Design review of a minibinder against a YqgF/RNase H-like domain-containing protein from unclassified Quinella

Target sequence, which may be one domain of the protein: MFMGIDPGRDKCGVAVLTAAGDIKFQRVVATDDLADVLKNLAATFDVEAVILGDGTTHKAASEKISAAGLTFKLVDEKHTTEEARRLYWQKNPPRGWRRLLPTSMQVPPEPVDALVAEILVRRHLQTPQ

Starting binder, 79 residues: SKKKLKKILKKTKKIQNELDKIFAPIMNKIYEYYYNNILKKYGDSKKKYKQLQKIFSFFYIIFIKILLKKVIKVIKEIL

Co-folded model of the target and the binder:
Amino acid sequence: MFMGIDPGRDKCGVAVLTAAGDIKFQRVVATDDLADVLKNLAATFDVEAVILGDGTTHKAASEKISAAGLTFKLVDEKHTTEEARRLYWQKNPPRGWRRLLPTSMQVPPEPVDALVAEILVRRHLQTPQ
Amino acid sequence: SKKKLKKILKKTKKIQNELDKIFAPIMNKIYEYYYNNILKKYGDSKKKYKQLQKIFSFFYIIFIKILLKKVIKVIKEIL
């Protein structure tokens, strides 16, 4: 299985996917909780690699990954936030008044960090090694 | 008539889609910049989300003004 991490100052996106692309875990977690979450996930799943986004807090996140006994690959998050916003509306089609507006003109009502984490893994799975 | 109304709605949808092709890339860049450089870097809060929503509302008002101007022209042409 592969883990994606979208690091942030207050919140991190975390996703665990199989090689086939099935989601086994996907949450936005508090950055202060990341170390404990990683240890739990490493104990629960056979994580082959961590795909870590290169956001400004990635160094602190990389230390926590290593402390959990996991290896990681640092990757560019270019355009992942844009893709995550589109994925949000795909998974959560607009309802009520939101149907009257193009989704391009709307801010998702929830953080997209966990979707960014998913996208990082999916990009890794699609890239020949 | 129903035929005229359907024609107006079809042309309105086409105009909306054309405007979205212009605005969507702009909105994508604003969202990505703000999310990565404000929310993720300095922490996300209700105040920062409300600021992002206000920025989106500003562009939405412009979008609607342009759309209405074009739709009124279509209505005058058909009626």

The site on the target had a polar side and a more hydrophobic one. The polar side ran from Asp6 to Lys11 and took in Asp113 and a helix bearing Thr81, Glu82 and Arg85. The other was a loop presenting Leu101, Pro102, Met105, Val107 and Pro108. The binder met this surface with two helices and the loop between them. All structures and binding effects described here were computed, and none was measured. Each step was made on the best design so far, called the reference.

Carrying p.Asp20His + p.Phe56His, the binder in step 1 was predicted to bind far worse than the reference, then the starting design. In the first helix, His20 preserved the contact with the target's Pro102 and the hydrogen bond to Ser104. In the second, Phe56 had lain against the target's Arg85, Met105, Gln106 and Val107, whereas His56 rested only on Val107 and hydrogen-bonded to Arg85. A smaller, polar ring probably filled this spot less well, although the paired edits prevented firm blame.

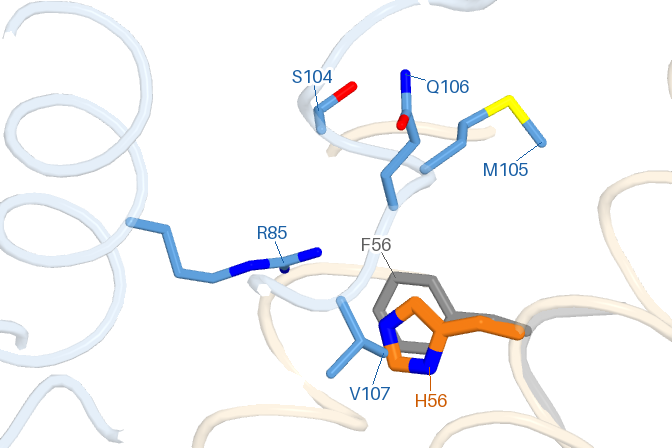
The p.Phe56His edit near target Arg85, Met105, Gln106 and Val107, with the old side chain gray, the new one orange and target residues blue. Only one of the repeated predictions is pictured each time, with dashes for its possible hydrogen bonds; a bond that most other predictions lack is treated as absent in the text.

In step 2, p.Gln16Arg + p.Asp20Asn was expected to leave the binder better able to bind, and this design became the reference. Gln16 in the first helix had only grazed the target's Leu100 and Pro102, while the longer arginine settled against Pro102. Asn20 kept the aspartate's contacts with Pro102 and Ser104 without its charge, which may have suited that uncharged patch. Farther off, the binder's Tyr35 and Lys40 gained contacts with the target's Asp6. The step could not apportion credit between the edits.

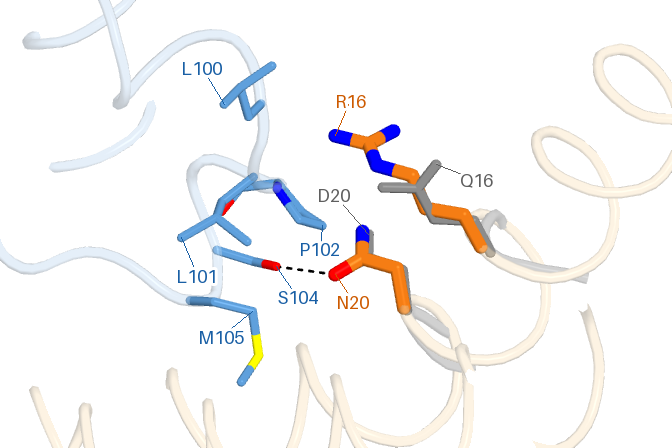
The p.Gln16Arg and p.Asp20Asn edits beside target Leu100, Pro102 and Ser104.

Step 3, p.Asn20Leu, made no appreciable difference to predicted binding, and Asn20 stayed. Leucine gave up the hydrogen bond to the target's Ser104, remained on Pro102 and added contact with Met105. The extra hydrophobic contact may have offset the lost bond, or that bond may have been worth little.

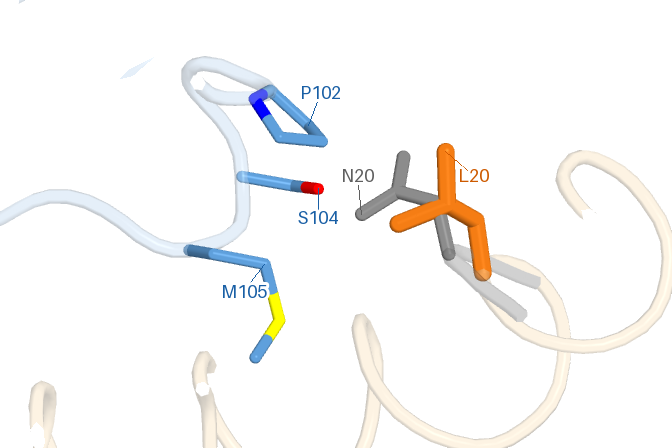
The p.Asn20Leu edit beside target Pro102, Ser104 and Met105.

With p.Leu52Tyr + p.Tyr60Phe in step 4, the binder was predicted to bind worse than the reference, and neither edit was kept. Both lay in the second helix. Tyr52 rested on the target's Val107 as leucine had, and Phe60 added Met105 to the tyrosine's contact with Leu101. Elsewhere, the binder's Tyr31 came off Pro108 and its Asp44 no longer lay against Lys11. The local contacts did not explain the loss, which may have reflected a small shift across the interface.

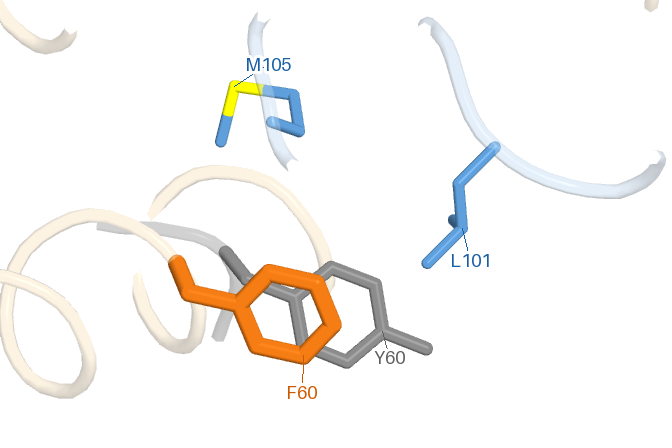
The p.Tyr60Phe edit beside target Leu101 and Met105.

The p.Gly43Ala variant of step 5 was expected to be less able to bind, and it was dropped. Gly43, in the binder's loop, had only brushed the target's Arg9 and Asp10. Ala43 made a backbone hydrogen bond to Asp10, but the binder's Lys40 and Asp44 lost their close packing with Asp6 and Lys11, respectively. Glycine allows backbone angles that alanine disfavors, so the added methyl group may have reshaped the loop at its neighbors' expense.

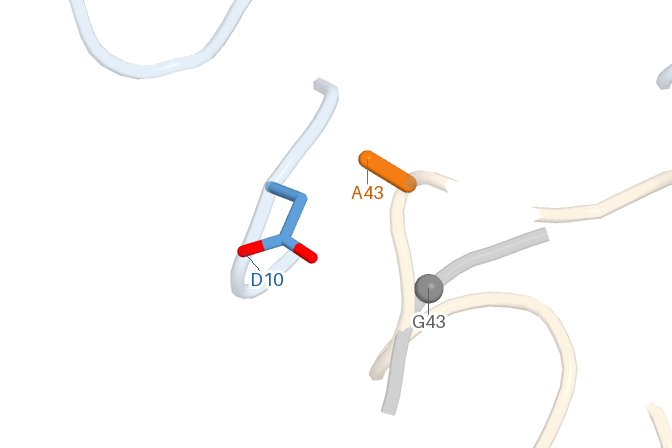
The p.Gly43Ala edit near target Asp10, with the old binder laid onto the new pose.

In step 6, p.Tyr31Arg made predicted binding far worse, and the reference stood. Tyr31 in the first helix had nestled among the target's Thr81, Arg85, Pro108 and Val112. The variant could not be placed reliably on the target, so its contacts were unknown. Arginine plausibly failed to replace the ring's broad surface while bringing a positive charge close to Arg85.

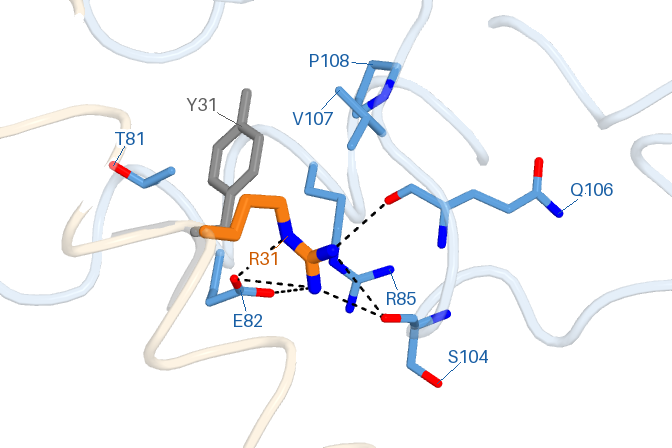
The p.Tyr31Arg edit with target Thr81, Arg85 and Pro108.

Carrying p.Arg16Tyr + p.Glu32Asp in step 7, the binder was computed to bind much like the reference, which was retained. Tyr16 stayed on the target's Pro102 and added a hydrogen bond to the backbone of Leu100. Glu32, in the first helix, had bonded to the backbone of the target's His79 and leaned on Thr81, whereas the shorter Asp32 hydrogen-bonded to Thr81. Either both changes were tolerated or their effects cancelled.

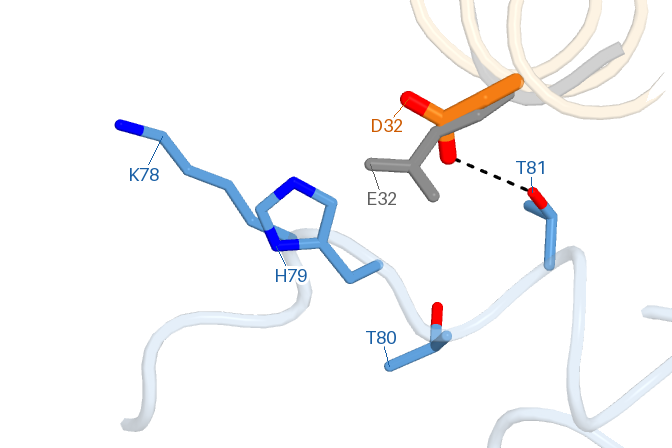
The p.Glu32Asp edit beside target His79 and Thr81.

In step 8, p.Glu32Ser + p.Lys40Ile was expected to leave the binder far less able to bind, and the pair was discarded. Ser32 lost the bond to the target's His79 and scarcely reached Thr81 or Glu82. Lys40, in the binder's loop, had formed a salt bridge with the target's Asp6 and a hydrogen bond to the backbone of Pro7. Isoleucine could make neither, keeping only contact with Gly8 and the backbone bond to Arg9. The salt bridge between the binder's Asp44 and the target's Lys11 also disappeared. These lost polar interactions offered a likely explanation, with each edit's share unresolved.

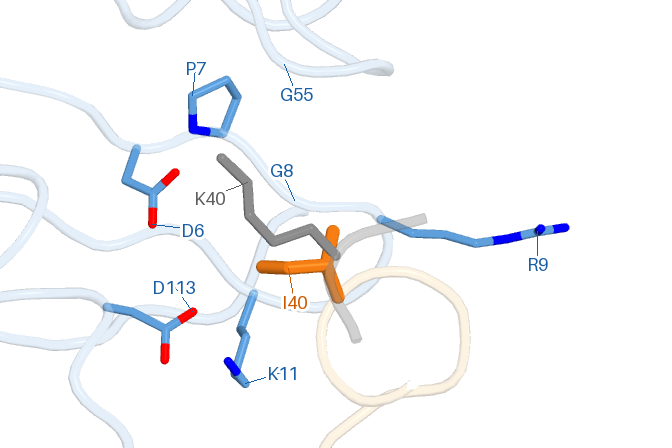
The p.Lys40Ile edit among target Asp6, Pro7, Gly8, Arg9 and Asp113.

Step 9, p.Asp44Tyr, made the binder far worse in the prediction and was not adopted. Asp44 in the loop had paired with the target's Lys11, despite lying near the like charges of Asp10 and Asp113. No trustworthy placement emerged for the variant. The salt bridge may have outweighed that repulsion, or the loop may have had no room for a ring.

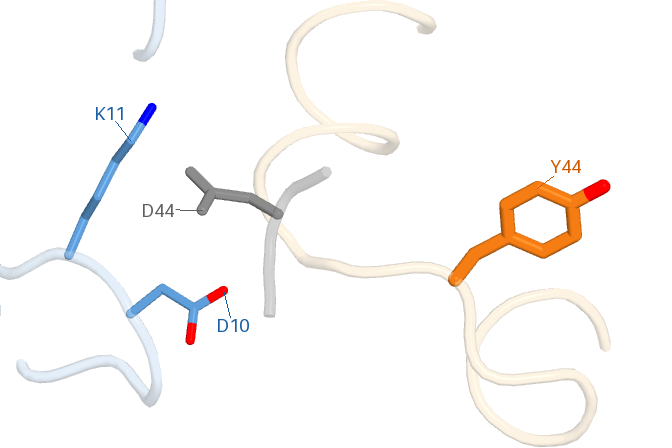
The p.Asp44Tyr edit near target Asp10 and Lys11, with the variant laid onto the earlier design's pose.

With p.Tyr49Arg in step 10, the binder was predicted to bind better and became the new reference. Tyr49 in the second helix had made only glancing contact with the target's Pro111, while arginine lay against it. The binder's Asp44 also ceased to sit close to the target's Asp10. A long, flexible side chain may have fitted this spot better, and the eased repulsion may have helped.

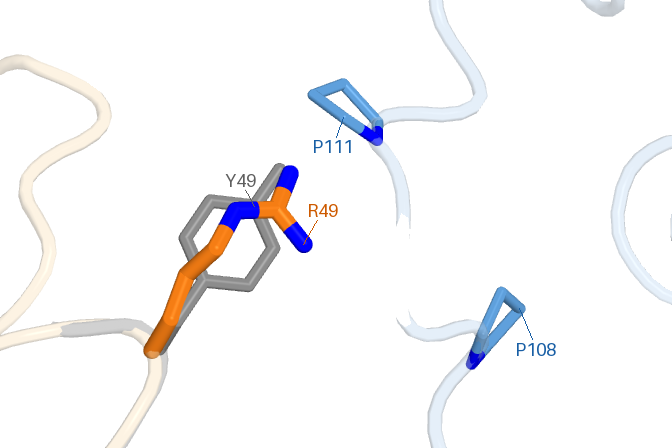
The p.Tyr49Arg edit near target Pro108 and Pro111.

The p.Lys40Arg + p.Phe56Leu variant of step 11 was expected to be far less able to bind, so the reference was unchanged. In that reference, Lys40 formed salt bridges with the target's Asp6 and Asp113 and hydrogen bonds to the backbone of Asp6, Pro7 and Lys11. Phe56 still spanned Arg85 and Met105 through Val107. The variant's position on the target was too uncertain to read. Arginine's broader tip might not have fitted where the lysine amine sat, and leucine offered less surface than phenylalanine, so either edit could have been responsible.

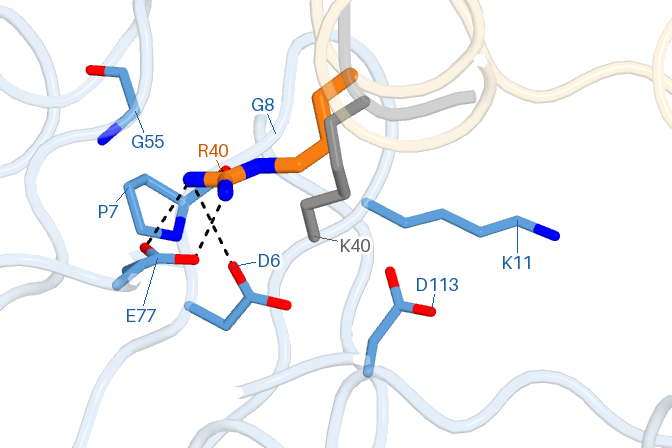
The p.Lys40Arg edit with target Asp6, Pro7, Lys11 and Asp113.

In step 12, p.Arg16Tyr on its own left predicted binding about the same, and Arg16 was kept. The arginine in this reference only skimmed the target's Arg99 and Leu100. Tyrosine again lay on Pro102 and bonded to the backbone of Leu100. That these contacts brought no clear gain suggested a peripheral position that contributed little.

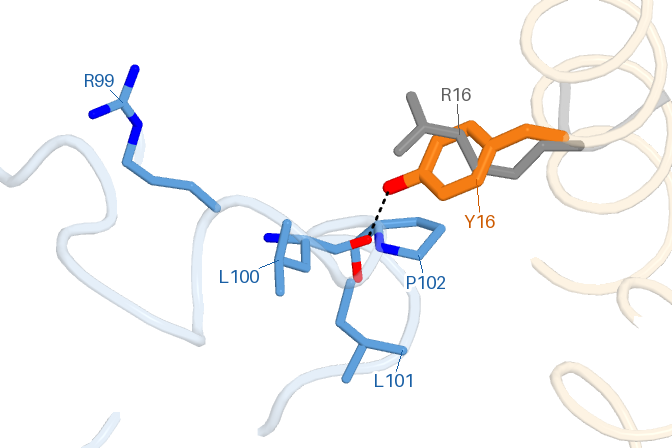
The p.Arg16Tyr edit beside target Arg99, Leu100 and Pro102.

Carrying p.Tyr60Gln in step 13, the binder was predicted to bind better than the reference and replaced it. Tyr60 had rested on the target's Leu101. Glutamine preserved that contact and added a hydrogen bond to the backbone of Met105. Its amide probably helped by satisfying a backbone group in this otherwise hydrophobic stretch, something the phenylalanine side chain of step 4 could not do.

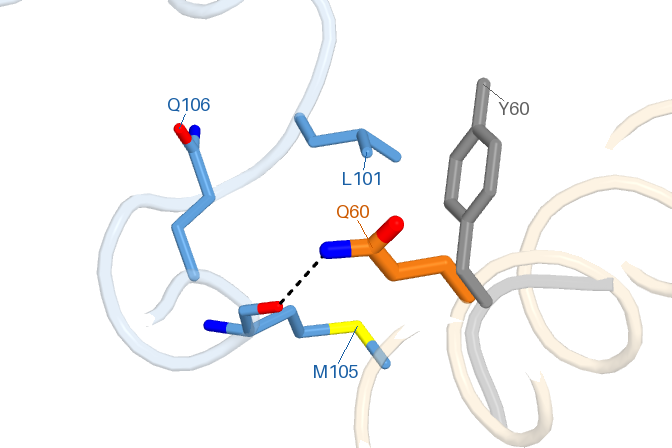
The p.Tyr60Gln edit beside target Leu101, Met105 and Gln106.

The p.Arg16Gln variant of step 14 was expected to be just as able to bind, and the reference stood. Where arginine had lightly touched the target's Arg99, Leu100 and Pro102, glutamine lay on Pro102 and bonded to the backbone of Leu100. Since this restored the starting residue at no evident cost, Asn20 seemed the likelier source of the gain in step 2, though the binder had changed elsewhere in the meantime.

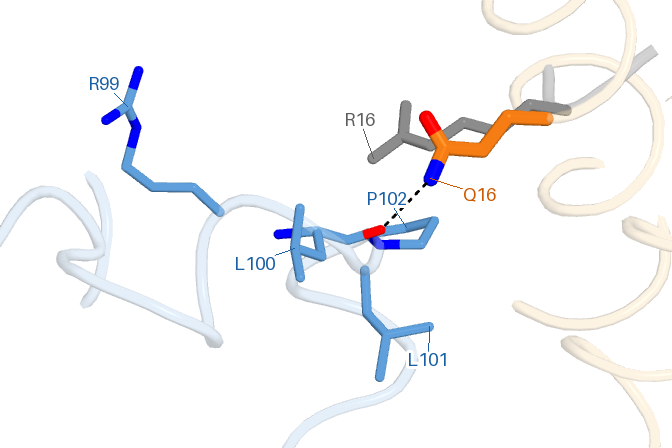
The p.Arg16Gln edit beside target Arg99, Leu100 and Pro102.

In step 15, p.Met27Arg made predicted binding far worse and was set aside. Met27 in the first helix had lain against the target's Met105, and arginine did too, while the binder's Phe63 lost contact with Leu101. So small a change in contacts did not account for the size of the drop. One possible cause was the cost of burying a charge among hydrophobic side chains.

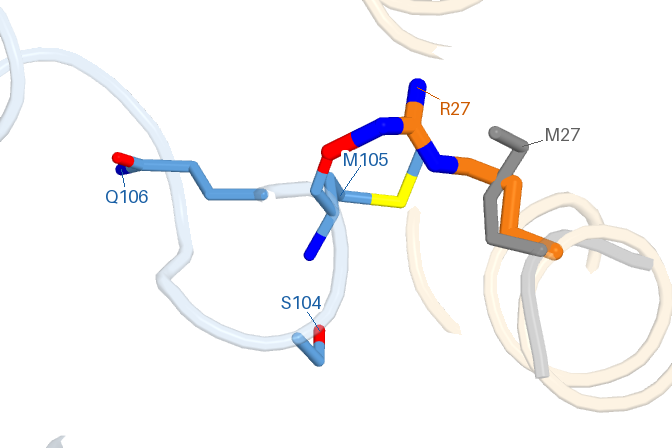
The p.Met27Arg edit beside target Ser104, Met105 and Gln106.

With p.Asp44Ile in step 16, the binder was predicted to bind far worse than the reference, and Asp44 remained. The aspartate had made a backbone hydrogen bond to the target's Asp10 and a salt bridge with Lys11. As with tyrosine, the variant yielded no dependable arrangement on the target. Both replacements were uncharged and bulkier, consistent with a need for the charge, the small size or both.

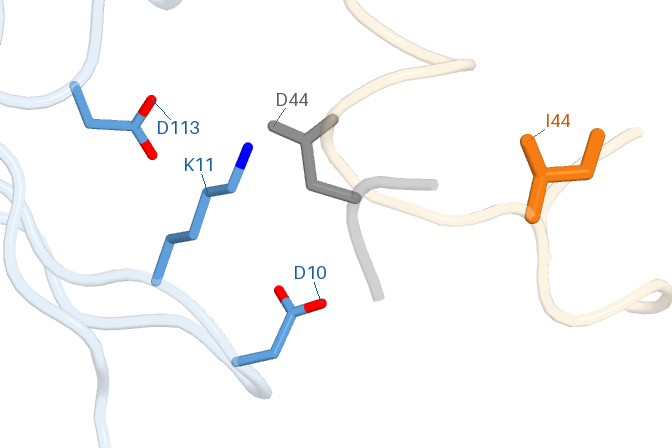
The p.Asp44Ile edit near target Asp10, Lys11 and Asp113, with the variant laid onto the earlier design's pose.

The p.Lys40Tyr variant of step 17 was expected to be far less able to bind and was not kept. Tyrosine bonded to the backbone of the target's Pro7 and lay against Pro7, Gly8 and Gly55, but the salt bridges with Asp6 and Asp113 were gone. The binder's Glu32 also lost its hydrogen bonds to His79 and Thr81. This single edit showed that Lys40 mattered in its own right, probably because its compact, charged tip suited a cluster of acids and backbone carbonyls.

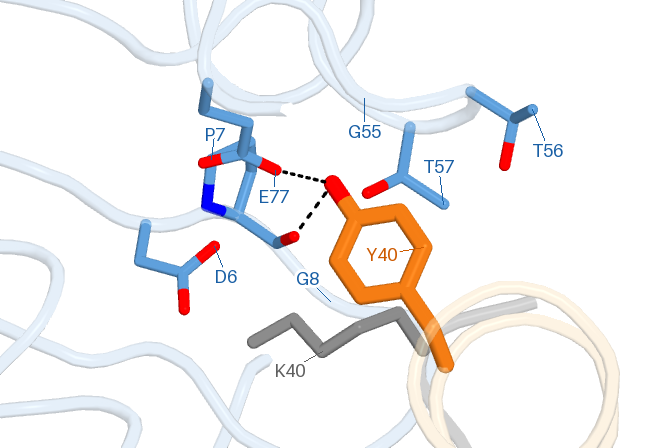
The p.Lys40Tyr edit among target Asp6, Pro7, Gly8 and Gly55.

The best design overall was that of step 13, carrying p.Gln16Arg + p.Asp20Asn + p.Tyr49Arg + p.Tyr60Gln. It was predicted to bind far better than the starting design, and its interface was modelled with confidence.

Final sequence: SKKKLKKILKKTKKIRNELNKIFAPIMNKIYEYYYNNILKKYGDSKKKRKQLQKIFSFFQIIFIKILLKKVIKVIKEIL

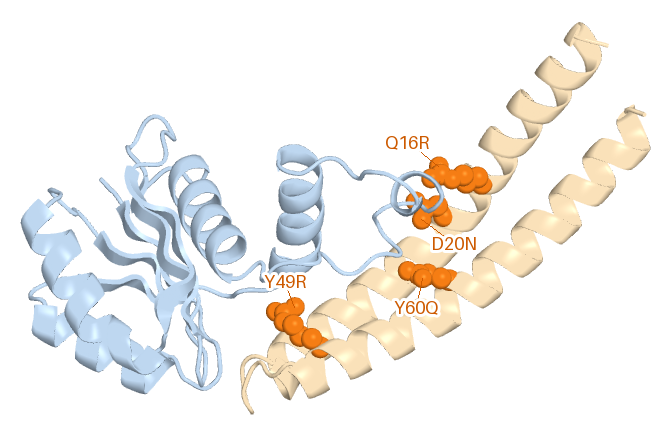
The whole final complex, with the target pale blue, the binder pale orange and the side chains that differ from the start as orange spheres.

On the target's polar side, the predictions favored a binder with lysine at 40 facing Asp6 and Asp113, aspartate at 44 paired with Lys11, and glycine at 43 between them. They favored the ring of Tyr31 between the target's Thr81, Arg85 and Pro108. Along the target's hydrophobic loop, they favored Met27 on Met105 and, less certainly because it was never changed alone, Phe56 across Met105 to Val107. The binder's Phe23, Asn28, Tyr35 and Phe63 also carried the modelled interface but were untested.

The predicted gains came with arginine at binder position 49 against the target's Pro111, glutamine at 60 reaching the backbone of Met105, and probably a neutral residue at 20, where asparagine and leucine did equally well. Position 16 accepted arginine, tyrosine or glutamine. The predictions argued against arginine at 27 or 31, bulky uncharged residues at 40 or 44, and alanine in place of the loop glycine.